Student: The target is a methyltransferase small domain-containing protein from Thermoplasma.

Target sequence: MKEYFGIRIEECESVYEPSDDTFLLMQYAECKGRAIEIGCGTGLVSIYFKKRGCNIECVDLNQSAVDCTKRNAEINGVSLNVYASDLFEAARGVYDTVLFNAPYLPVSDEDMAWSGGKSMELISRFLRESKNHINRSSNIFIVLTDLTDNESLFMDEGFLYEVIKKYCFDFEDILLYKLNMKV

Starting binder: MKESKKLLIEAIKIIMPKFKSQRKLLRIFLKETPDVLLKIAEKVKNPEKVSRIINRYFQKYMRLNQYINKQ

Folding the sequences together gives this model.
């Protein structure tokens, strides 16, 4: 069992471990109104916000992550609505806040890195599908690497963006963006 | 470079035991983009730091792969 910012987390097999990208999202995103986290993993981010009074639910495509999050919520004494969903597929209604630590992968200029094109395709699908679940005042907080052309993707999907915070590392910067629908 | 390749191999040895049950997928991941892995090794020049970056990206890759393959 590990502890992150006073939150106890059991790691689960085949579930994404909390890392600097997770901490960036947790520490610098804002929760307002009705919130959803896409891809909750171990549940650290959602548990953090729930303890602070956020009206948050969370989802993951991976049933092991859903189960892992439920257990970690229980360990930390929080009641958290967690369910399986492919992005927004099982979600209902409109959210004021959306959190997504995206499964980004680096790409090179000369080729398609590992599913690097597939990574950006998934992020594009996330943005498209989010439009059925947000309004003009909604905030999307998404974590990405600076090694991909994120801003073209946001603009192509009709989003305004702002960099809220970045962590600078030797190989890459990890960026927290806040997105809003264009008018 | 020969030095970057040796460093990358060392970094892979550090993470390999952690992912025994995903060894086939890890092998695919490592084979698909050797140029990216070498660029990481050239820039970072520390096998433990490289191993942490590869660990994070392999976990990102595993998560992405779930969406692509919907098992």
């Amino acid at each position: 069992m590990k502890e992150y910012f006073g939150i106890r987390i059991e790691e689960c097999e085949s579930v994404y471990e909390p890392s600097d990208d997770t901490f960036l999202l947790m520490q610098y995103a804002e929760c307002k109104g009705r919130a959803i986290e896409i891809g909750c993993g171990t549940g650290l981010v959602s548990i953090y916000f729930k303890k602070r009074g956020c009206n948050i639910e969370c989802v993951d495509l991976n049933q092991s992550a859903v189960d892992c999050t439920k257990r970690n919520a229980e360990i930390n004494g929080v009641s958290l609505n967690v369910y399986a969903s492919d992005l927004f597929e099982a979600a209902r209604g409109v959210y004021d806040t959306v959190l997504f630590n995206a499964p980004y992968l680096p790409v090179s200029d000369e080729d398609m890195a590992w599913s690097g094109g597939k990574s950006m395709e998934l992020i594009s699908r996330f943005l498209r599908e989010s439009k059925n679940h947000i309004n003009r005042s909604s905030n999307i907080f998404i974590v990405l690497t600076d090694l991909t052309d994120n801003e073209s993707l946001f603009m192509d999907e009709g989003f305004l963006y702002e960099v809220i915070k970045k962590y600078c590392f030797d190989f890459e910067d990890i960026l927290l963006y806040k997105l809003n629908m264009k008018v | 470079m020969k030095e970057s390749k040796k460093l990358l191999i060392e970094a892979i040895k550090i993470i390999m035991p952690k992912f025994k049950s995903q060894r086939k997928l890890l092998r695919i991941f490592l084979k698909e983009t050797p140029d990216v892995l070498l660029k990481i090794a050239e820039k970072v020049k520390n096998p433990e730091k490289v191993s942490r970056i590869i660990n994070r990206y392999f976990q990102k890759y595993m998560r992405l792969n779930q969406y692509i393959n919907k098992q």

Tutor: All structures and changes in binding here come from a computer model's assessment of predicted interfaces, not from measurement.

Student: What does Q22P/L64I do? Binder loop residue Q22 only grazes target E13 and S14, while L64, in helix 4, rests against target P103, L105, K118, S119 and L122.

Tutor: This mutant underperforms the starting design in silico, so the start remains our reference. P22 has no lasting contact, and I64 loses target L105 and K118. Isoleucine branches closer to the backbone and may fit this patch less well, though the proline could also contribute.

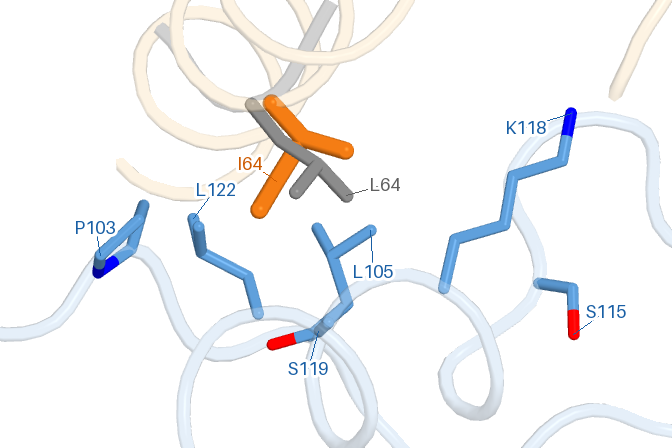
Close-up of L64I near target P103, L105, K118, S119 and L122, with the old side chain gray, the new one orange and target residues blue. In every panel, a dashed line is a polar contact in that particular model; the description keeps to bonds found in a majority of the models.

Student: And Q59L/L64A? Binder Q59, also in helix 4, lies against target Y16 and E17 and hydrogen-bonds to the E17 backbone.

Tutor: Predicted binding is far worse, and we keep the reference. L59 touches only target Y16, and A64 only P103. Binder F29, T33 and V36 also stop packing on target W114. Losing a hydrogen bond and much hydrophobic contact together probably explains the drop.

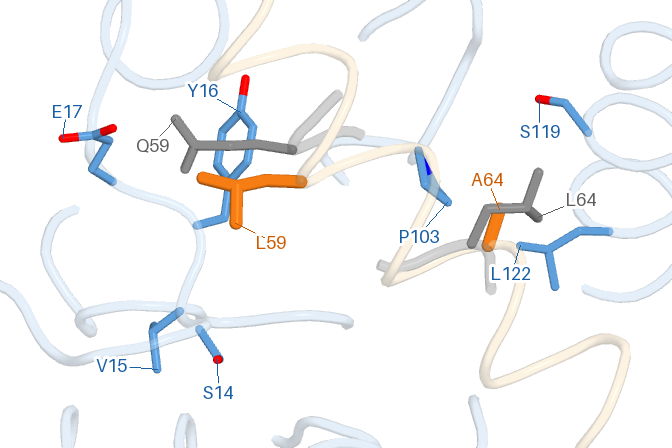
Close-up of L64A and Q59L with target Y16, E17, P103, S119 and L122.

Student: How about F29Q/Q66F? Binder F29, in helix 2, packs against target W114 and makes a backbone hydrogen bond with it. Q66, in helix 4, touches target N62.

Tutor: It is predicted to bind worse and is set aside. F66 adds contact with target L61, as does binder K70, but Q29 scarcely reaches target W114. The lost aromatic packing may outweigh those gains.

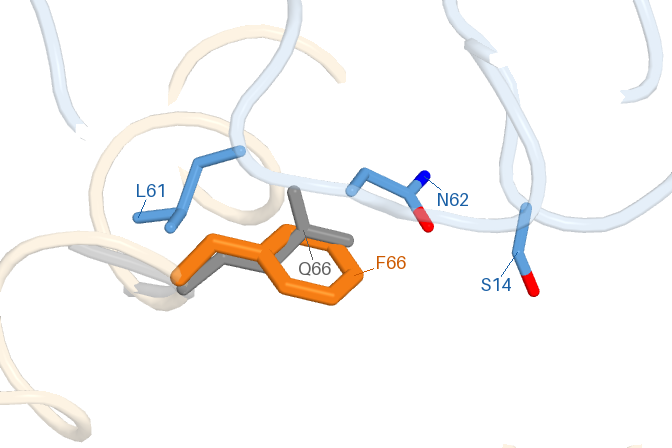
Close-up of Q66F with target S14, L61 and N62.

Student: What about Q22M/L64F, enlarging the binder leucine that sits between target P103 and L122?

Tutor: The reference again comes out ahead in silico. M22 settles against target S14, and F64 gains S115 but loses P103. Nearby, binder Y61 loses target L105, and binder I68 loses target K118. The ring seems to disturb its neighbours, suggesting that shape matters more than bulk.

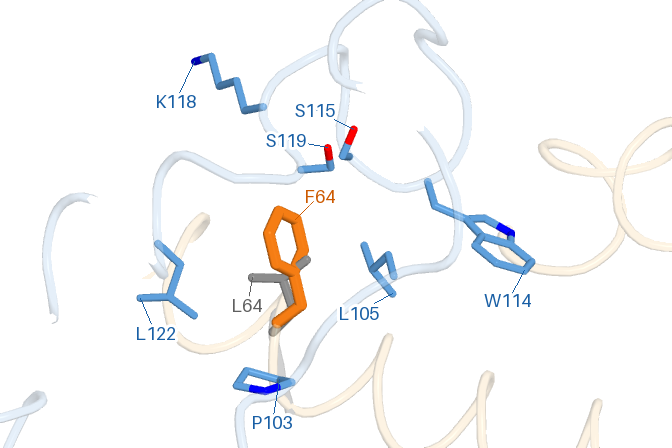
Close-up of L64F with target P103, L105, S115, K118, S119 and L122.

Student: What happens with S21K/R63V? Binder loop residue S21 hydrogen-bonds to target E13. R63, in helix 4, packs on target Y16, G39 and P103, hydrogen-bonds to the G39 and N101 backbones, and forms a salt bridge with D60.

Tutor: This mutant outperforms the reference in silico and replaces it. K21 forms a salt bridge with target E13, while V63 keeps only Y16 and P103. Binder D35 and V36 also pick up target D111. The new charge pair may help, or arginine's polar bonds may not have repaid the cost of shedding water. The paired edits leave that open.

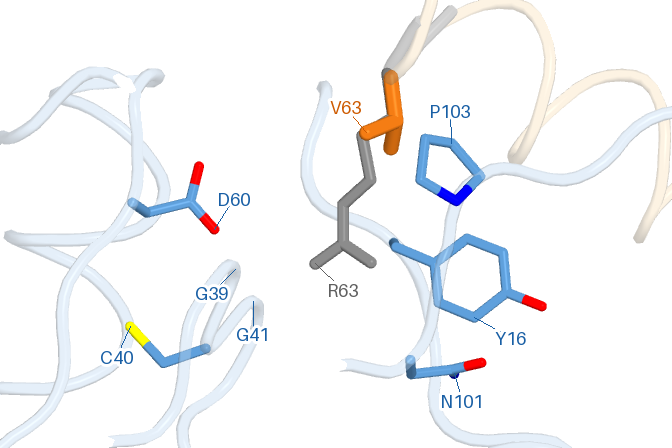
Close-up of R63V with target Y16, G39, D60, N101 and P103.

Student: And D35K/I53Y on that background? Binder D35, in helix 3, makes a backbone hydrogen bond with target D111, but their negative charges sit close. I53, in helix 4, has no consistent contact.

Tutor: Predicted binding is better, so both edits join the reference. K35 keeps the backbone bond without the repulsion. Y53 packs against target F171 and E172 and hydrogen-bonds to the D170 and F171 backbones. Binder K49 gains a salt bridge with target D170, though binder Y57 and L64 lose target Y104 and L105, respectively. Charge relief and the new aromatic contact could each help.

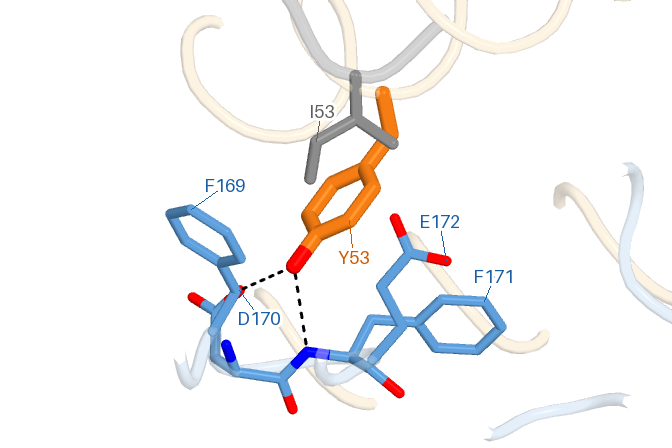
Close-up of I53Y with target F169, D170, F171 and E172.

Student: What does Q59K/Y67H do? Binder Q59 now hydrogen-bonds to both the side chain and backbone of target E17. Y67, in helix 4, lies against target L61, D86, L87 and L122.

Tutor: It underperforms by a wide margin in silico and is dropped. K59 trades its hydrogen bonds for a salt bridge with target E17, while binder K18 loses its own bridge there. H67 keeps the target leucines and hydrogen-bonds to D86. The charge pair may simply have moved, and the smaller, more polar ring may suit those leucines poorly.

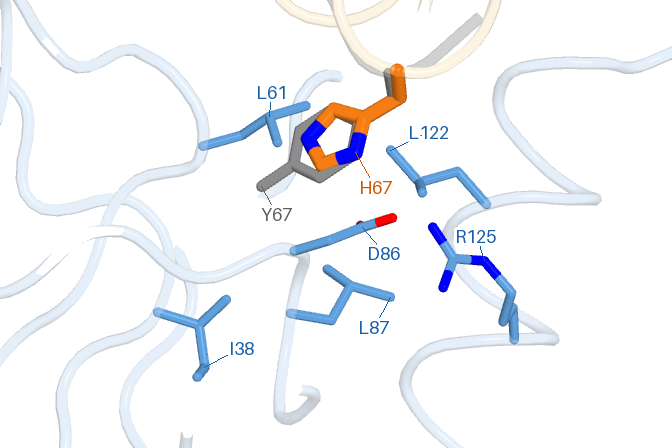
Close-up of Y67H with target L61, D86, L87 and L122.

Student: How does I40L/I54V fare? Binder I40, in helix 3, packs on target F171, and I54, in helix 4, has no regular partner.

Tutor: The prediction is essentially unchanged, so the reference stays. L40 still meets target F171, and V54 stays out of contact. Some contacts shift elsewhere, but these similar hydrophobic side chains appear to be tolerated.

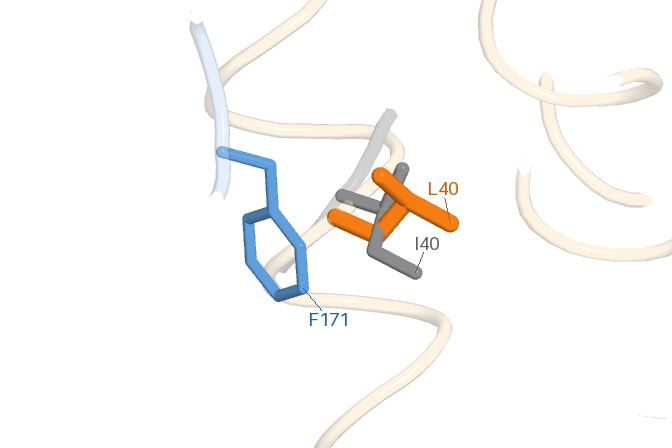
Close-up of I40L with target F171.

Student: And V36I/N46D? Binder V36, in helix 3, now touches target M112, while loop residue N46 has no lasting contact.

Tutor: It about ties with the reference in silico and is not adopted. I36 packs on target P106 and F171, with a backbone bond to D111, and D46 stays clear. Binder Y57 loses target F171, so the packing may be redistributed rather than improved.

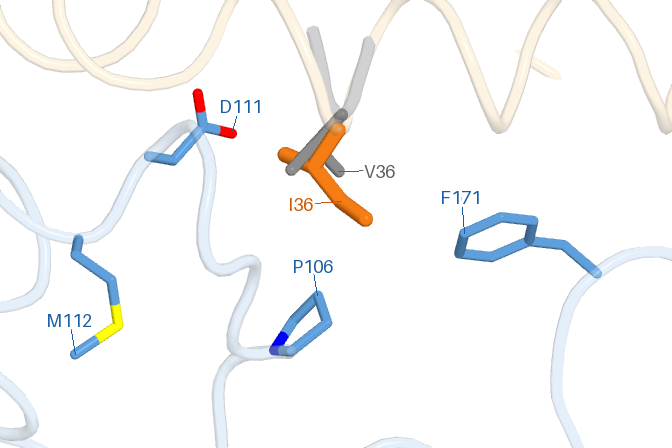
Close-up of V36I with target P106, D111, M112 and F171.

Student: What about Y53F/Q59E? Binder Y53 hydrogen-bonds to the backbone of target D170 and F171, and binder Q59 to target E17.

Tutor: The model predicts worse binding, and neither edit is kept. F53 packs on target F169, F171 and E172 but has no hydroxyl for those backbone bonds. E59 loses its hydrogen bonds and puts negative charge beside target E17. Either could account for the decline.

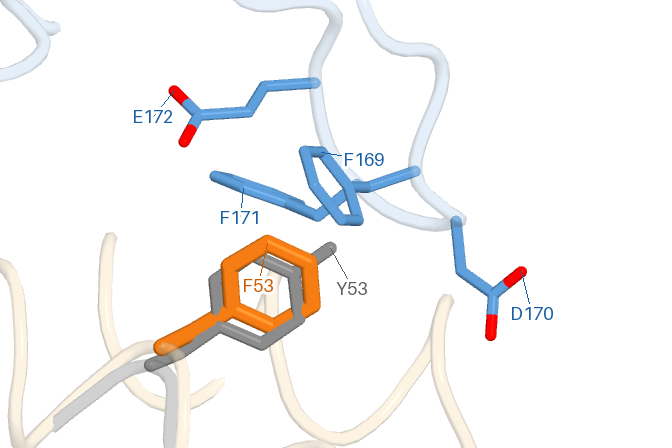
Close-up of Y53F with target F169, D170, F171 and E172.

Student: And Y53D/L64P? The binder's Y53 ring rests on target F171 and E172, and its L64 now contacts target K118, S119 and L122.

Tutor: This is predicted to bind far worse and is discarded. The model cannot place the binder reliably, so there are no new contacts to trust. Proline probably disrupts helix 4, and aspartate would bring negative charge near target D170 and E172.

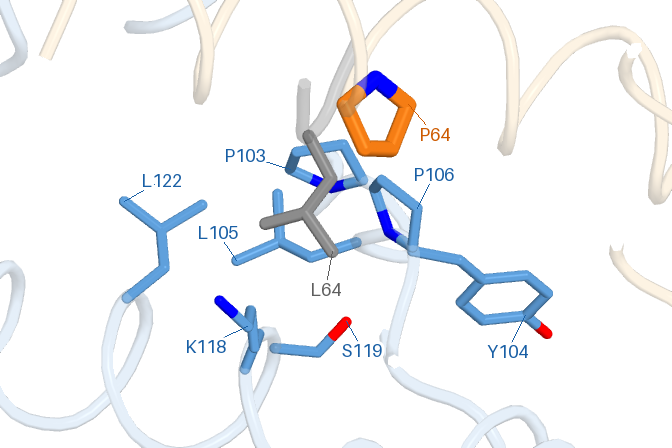
Close-up of L64P with target P103, L105, K118, S119 and L122.

Student: What comes of Q66N/I68V? In binder helix 4, Q66 touches target N62 and I68 touches target K118.

Tutor: Predicted binding holds roughly level, and the reference stands. N66 only brushes target L61 and N62, while V68 keeps K118. Among other shifts, binder K39 gains a salt bridge with target E110. Both positions seem to tolerate a little shortening.

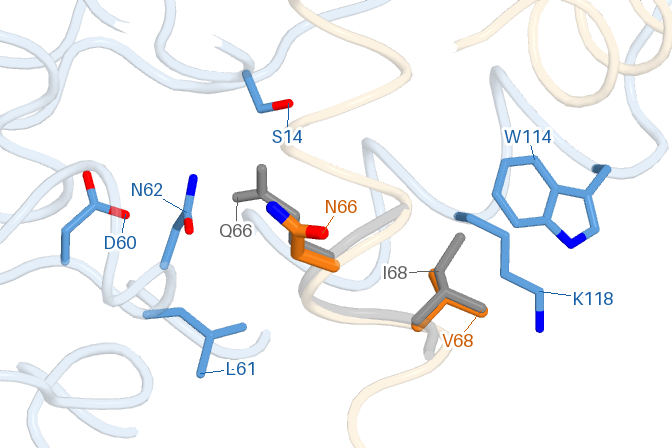
Close-up of Q66N and I68V with target L61, N62 and K118.

Student: How about V44K/K70Y? Binder V44, in helix 3, lies against target D170, and loop residue K70 forms a salt bridge with target D86.

Tutor: It falls far below the reference in silico and is left behind. K44 pairs with target D170, but binder Y53 loses its bonds to the target's D170 and F171 backbones. Y70 packs on target L61 and D86 without the salt bridge. Those polar losses likely outweigh the gains.

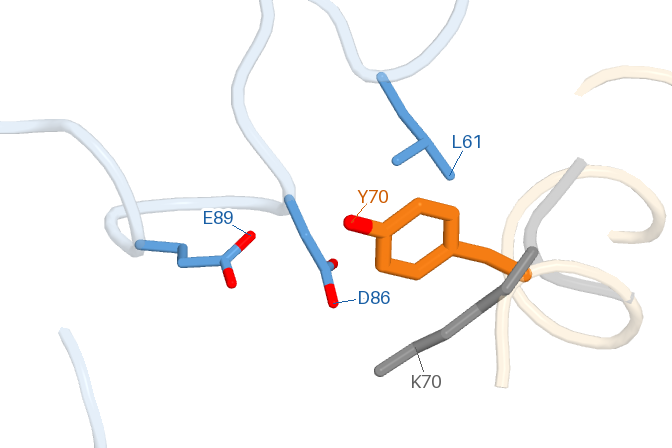
Close-up of K70Y with target L61, D86 and E89.

Student: And K18M/Y67V? Binder K18, in helix 1, forms a salt bridge with target E17, and binder Y67 spans target L61, D86, L87 and L122.

Tutor: Much worse binding is predicted, so we retain the reference. M18 has no stable contact, V67 reaches only target L61 and L122, and binder Q59 loses its bond to the target E17 side chain. As with Q59K/Y67H, the ring shrinks and the K18 bridge disappears, so their effects cannot be separated.

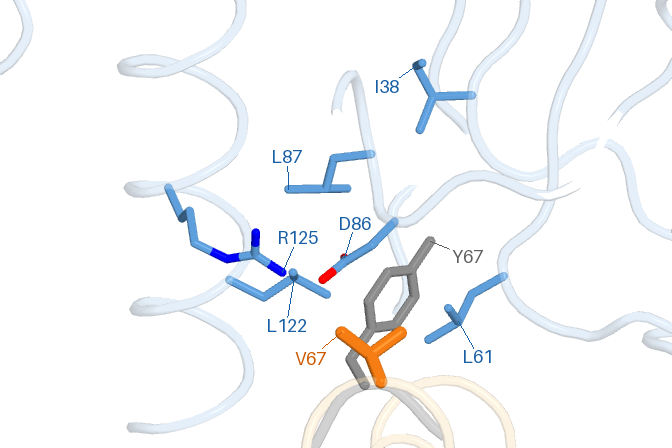
Close-up of Y67V with target L61, D86, L87 and L122.

Student: What does E32L/Y57Q do? Binder E32, in helix 2, packs on target W114 and makes a backbone hydrogen bond with it. Y57, in helix 4, contacts target L105, P106, F171 and E172, hydrogen-bonding to E172.

Tutor: The mutant underperforms in silico and is not carried forward. L32 keeps the packing but loses the bond, and Q57 touches only target P106. Glutamine probably cannot replace a ring that links separate target loops, though E32L may share the cost.

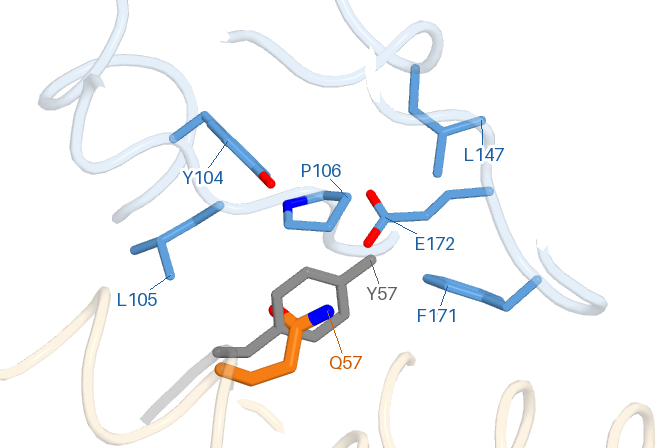
Close-up of Y57Q with target L105, P106, F171 and E172.

Student: And R56F/L64F? Binder R56, in helix 4, forms a salt bridge with target E172, and binder L64 sits against target K118, S119 and L122.

Tutor: Its predicted binding is worse, leaving the reference in place. F56 packs on target S19, D21, F169 and I174 but gives up the bridge. F64 gains target L105 and loses L122. Binder Y53 shifts from target F171 and E172 toward F169, so the added rings may displace useful contacts.

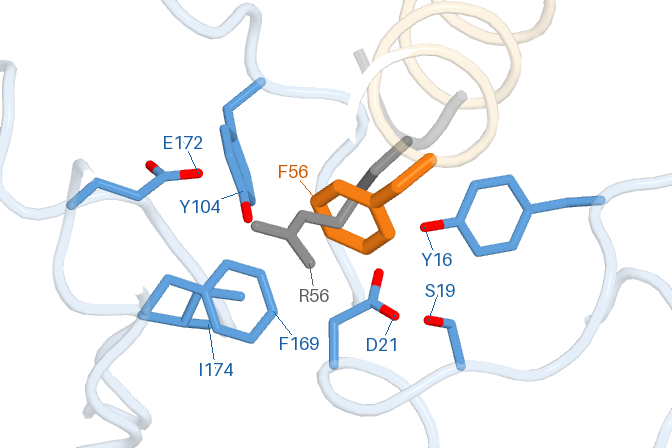
Close-up of R56F with target S19, D21, F169, E172 and I174.

Student: Which design is best overall?

Tutor: S21K/D35K/I53Y/R63V, which is predicted to bind better than the start, with a confidently modelled interface.

Final binder: MKESKKLLIEAIKIIMPKFKKQRKLLRIFLKETPKVLLKIAEKVKNPEKVSRYINRYFQKYMVLNQYINKQ

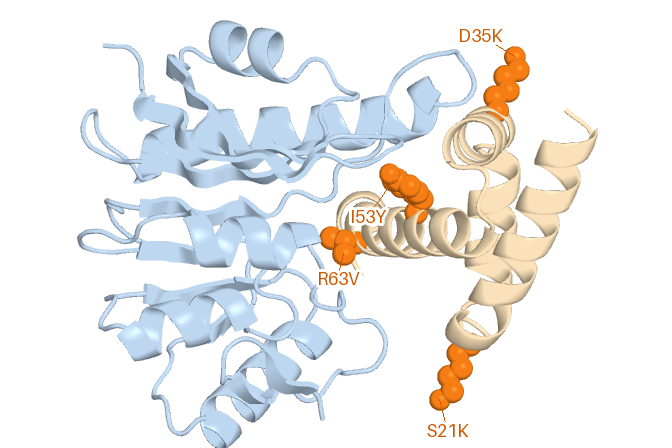
The whole final complex, with the target pale blue, the binder pale orange and side chains that differ from the start as orange spheres.

Student: So what does this target want from a binder?

Tutor: Every edit came paired, so individual preferences are inferences. The predictions favor an intact helix 4 carrying most of the interface. They favor tyrosines at binder 53 and 57 by target F171 and E172, leucine at 64 against target K118, S119 and L122, and tyrosine at 67 over the target leucines. Glutamine at binder 59 suits target E17, and valine suffices at 63. Binder K60 bonds to target D21, N101 and A102 but is never varied.

Around that core, the predictions favor keeping helix 2 against target W114, with positive side chains at binder 18, 21, 35, 56 and 70 near target E17, E13, D111, E172 and D86, respectively. Conservative edits at binder 36, 40, 54, 66 and 68 look neutral. The predictions argue against proline in helix 4, reshaping L64, shrinking those tyrosines, placing acids beside acids, and adding salt bridges or bulk at the expense of existing hydrogen bonds.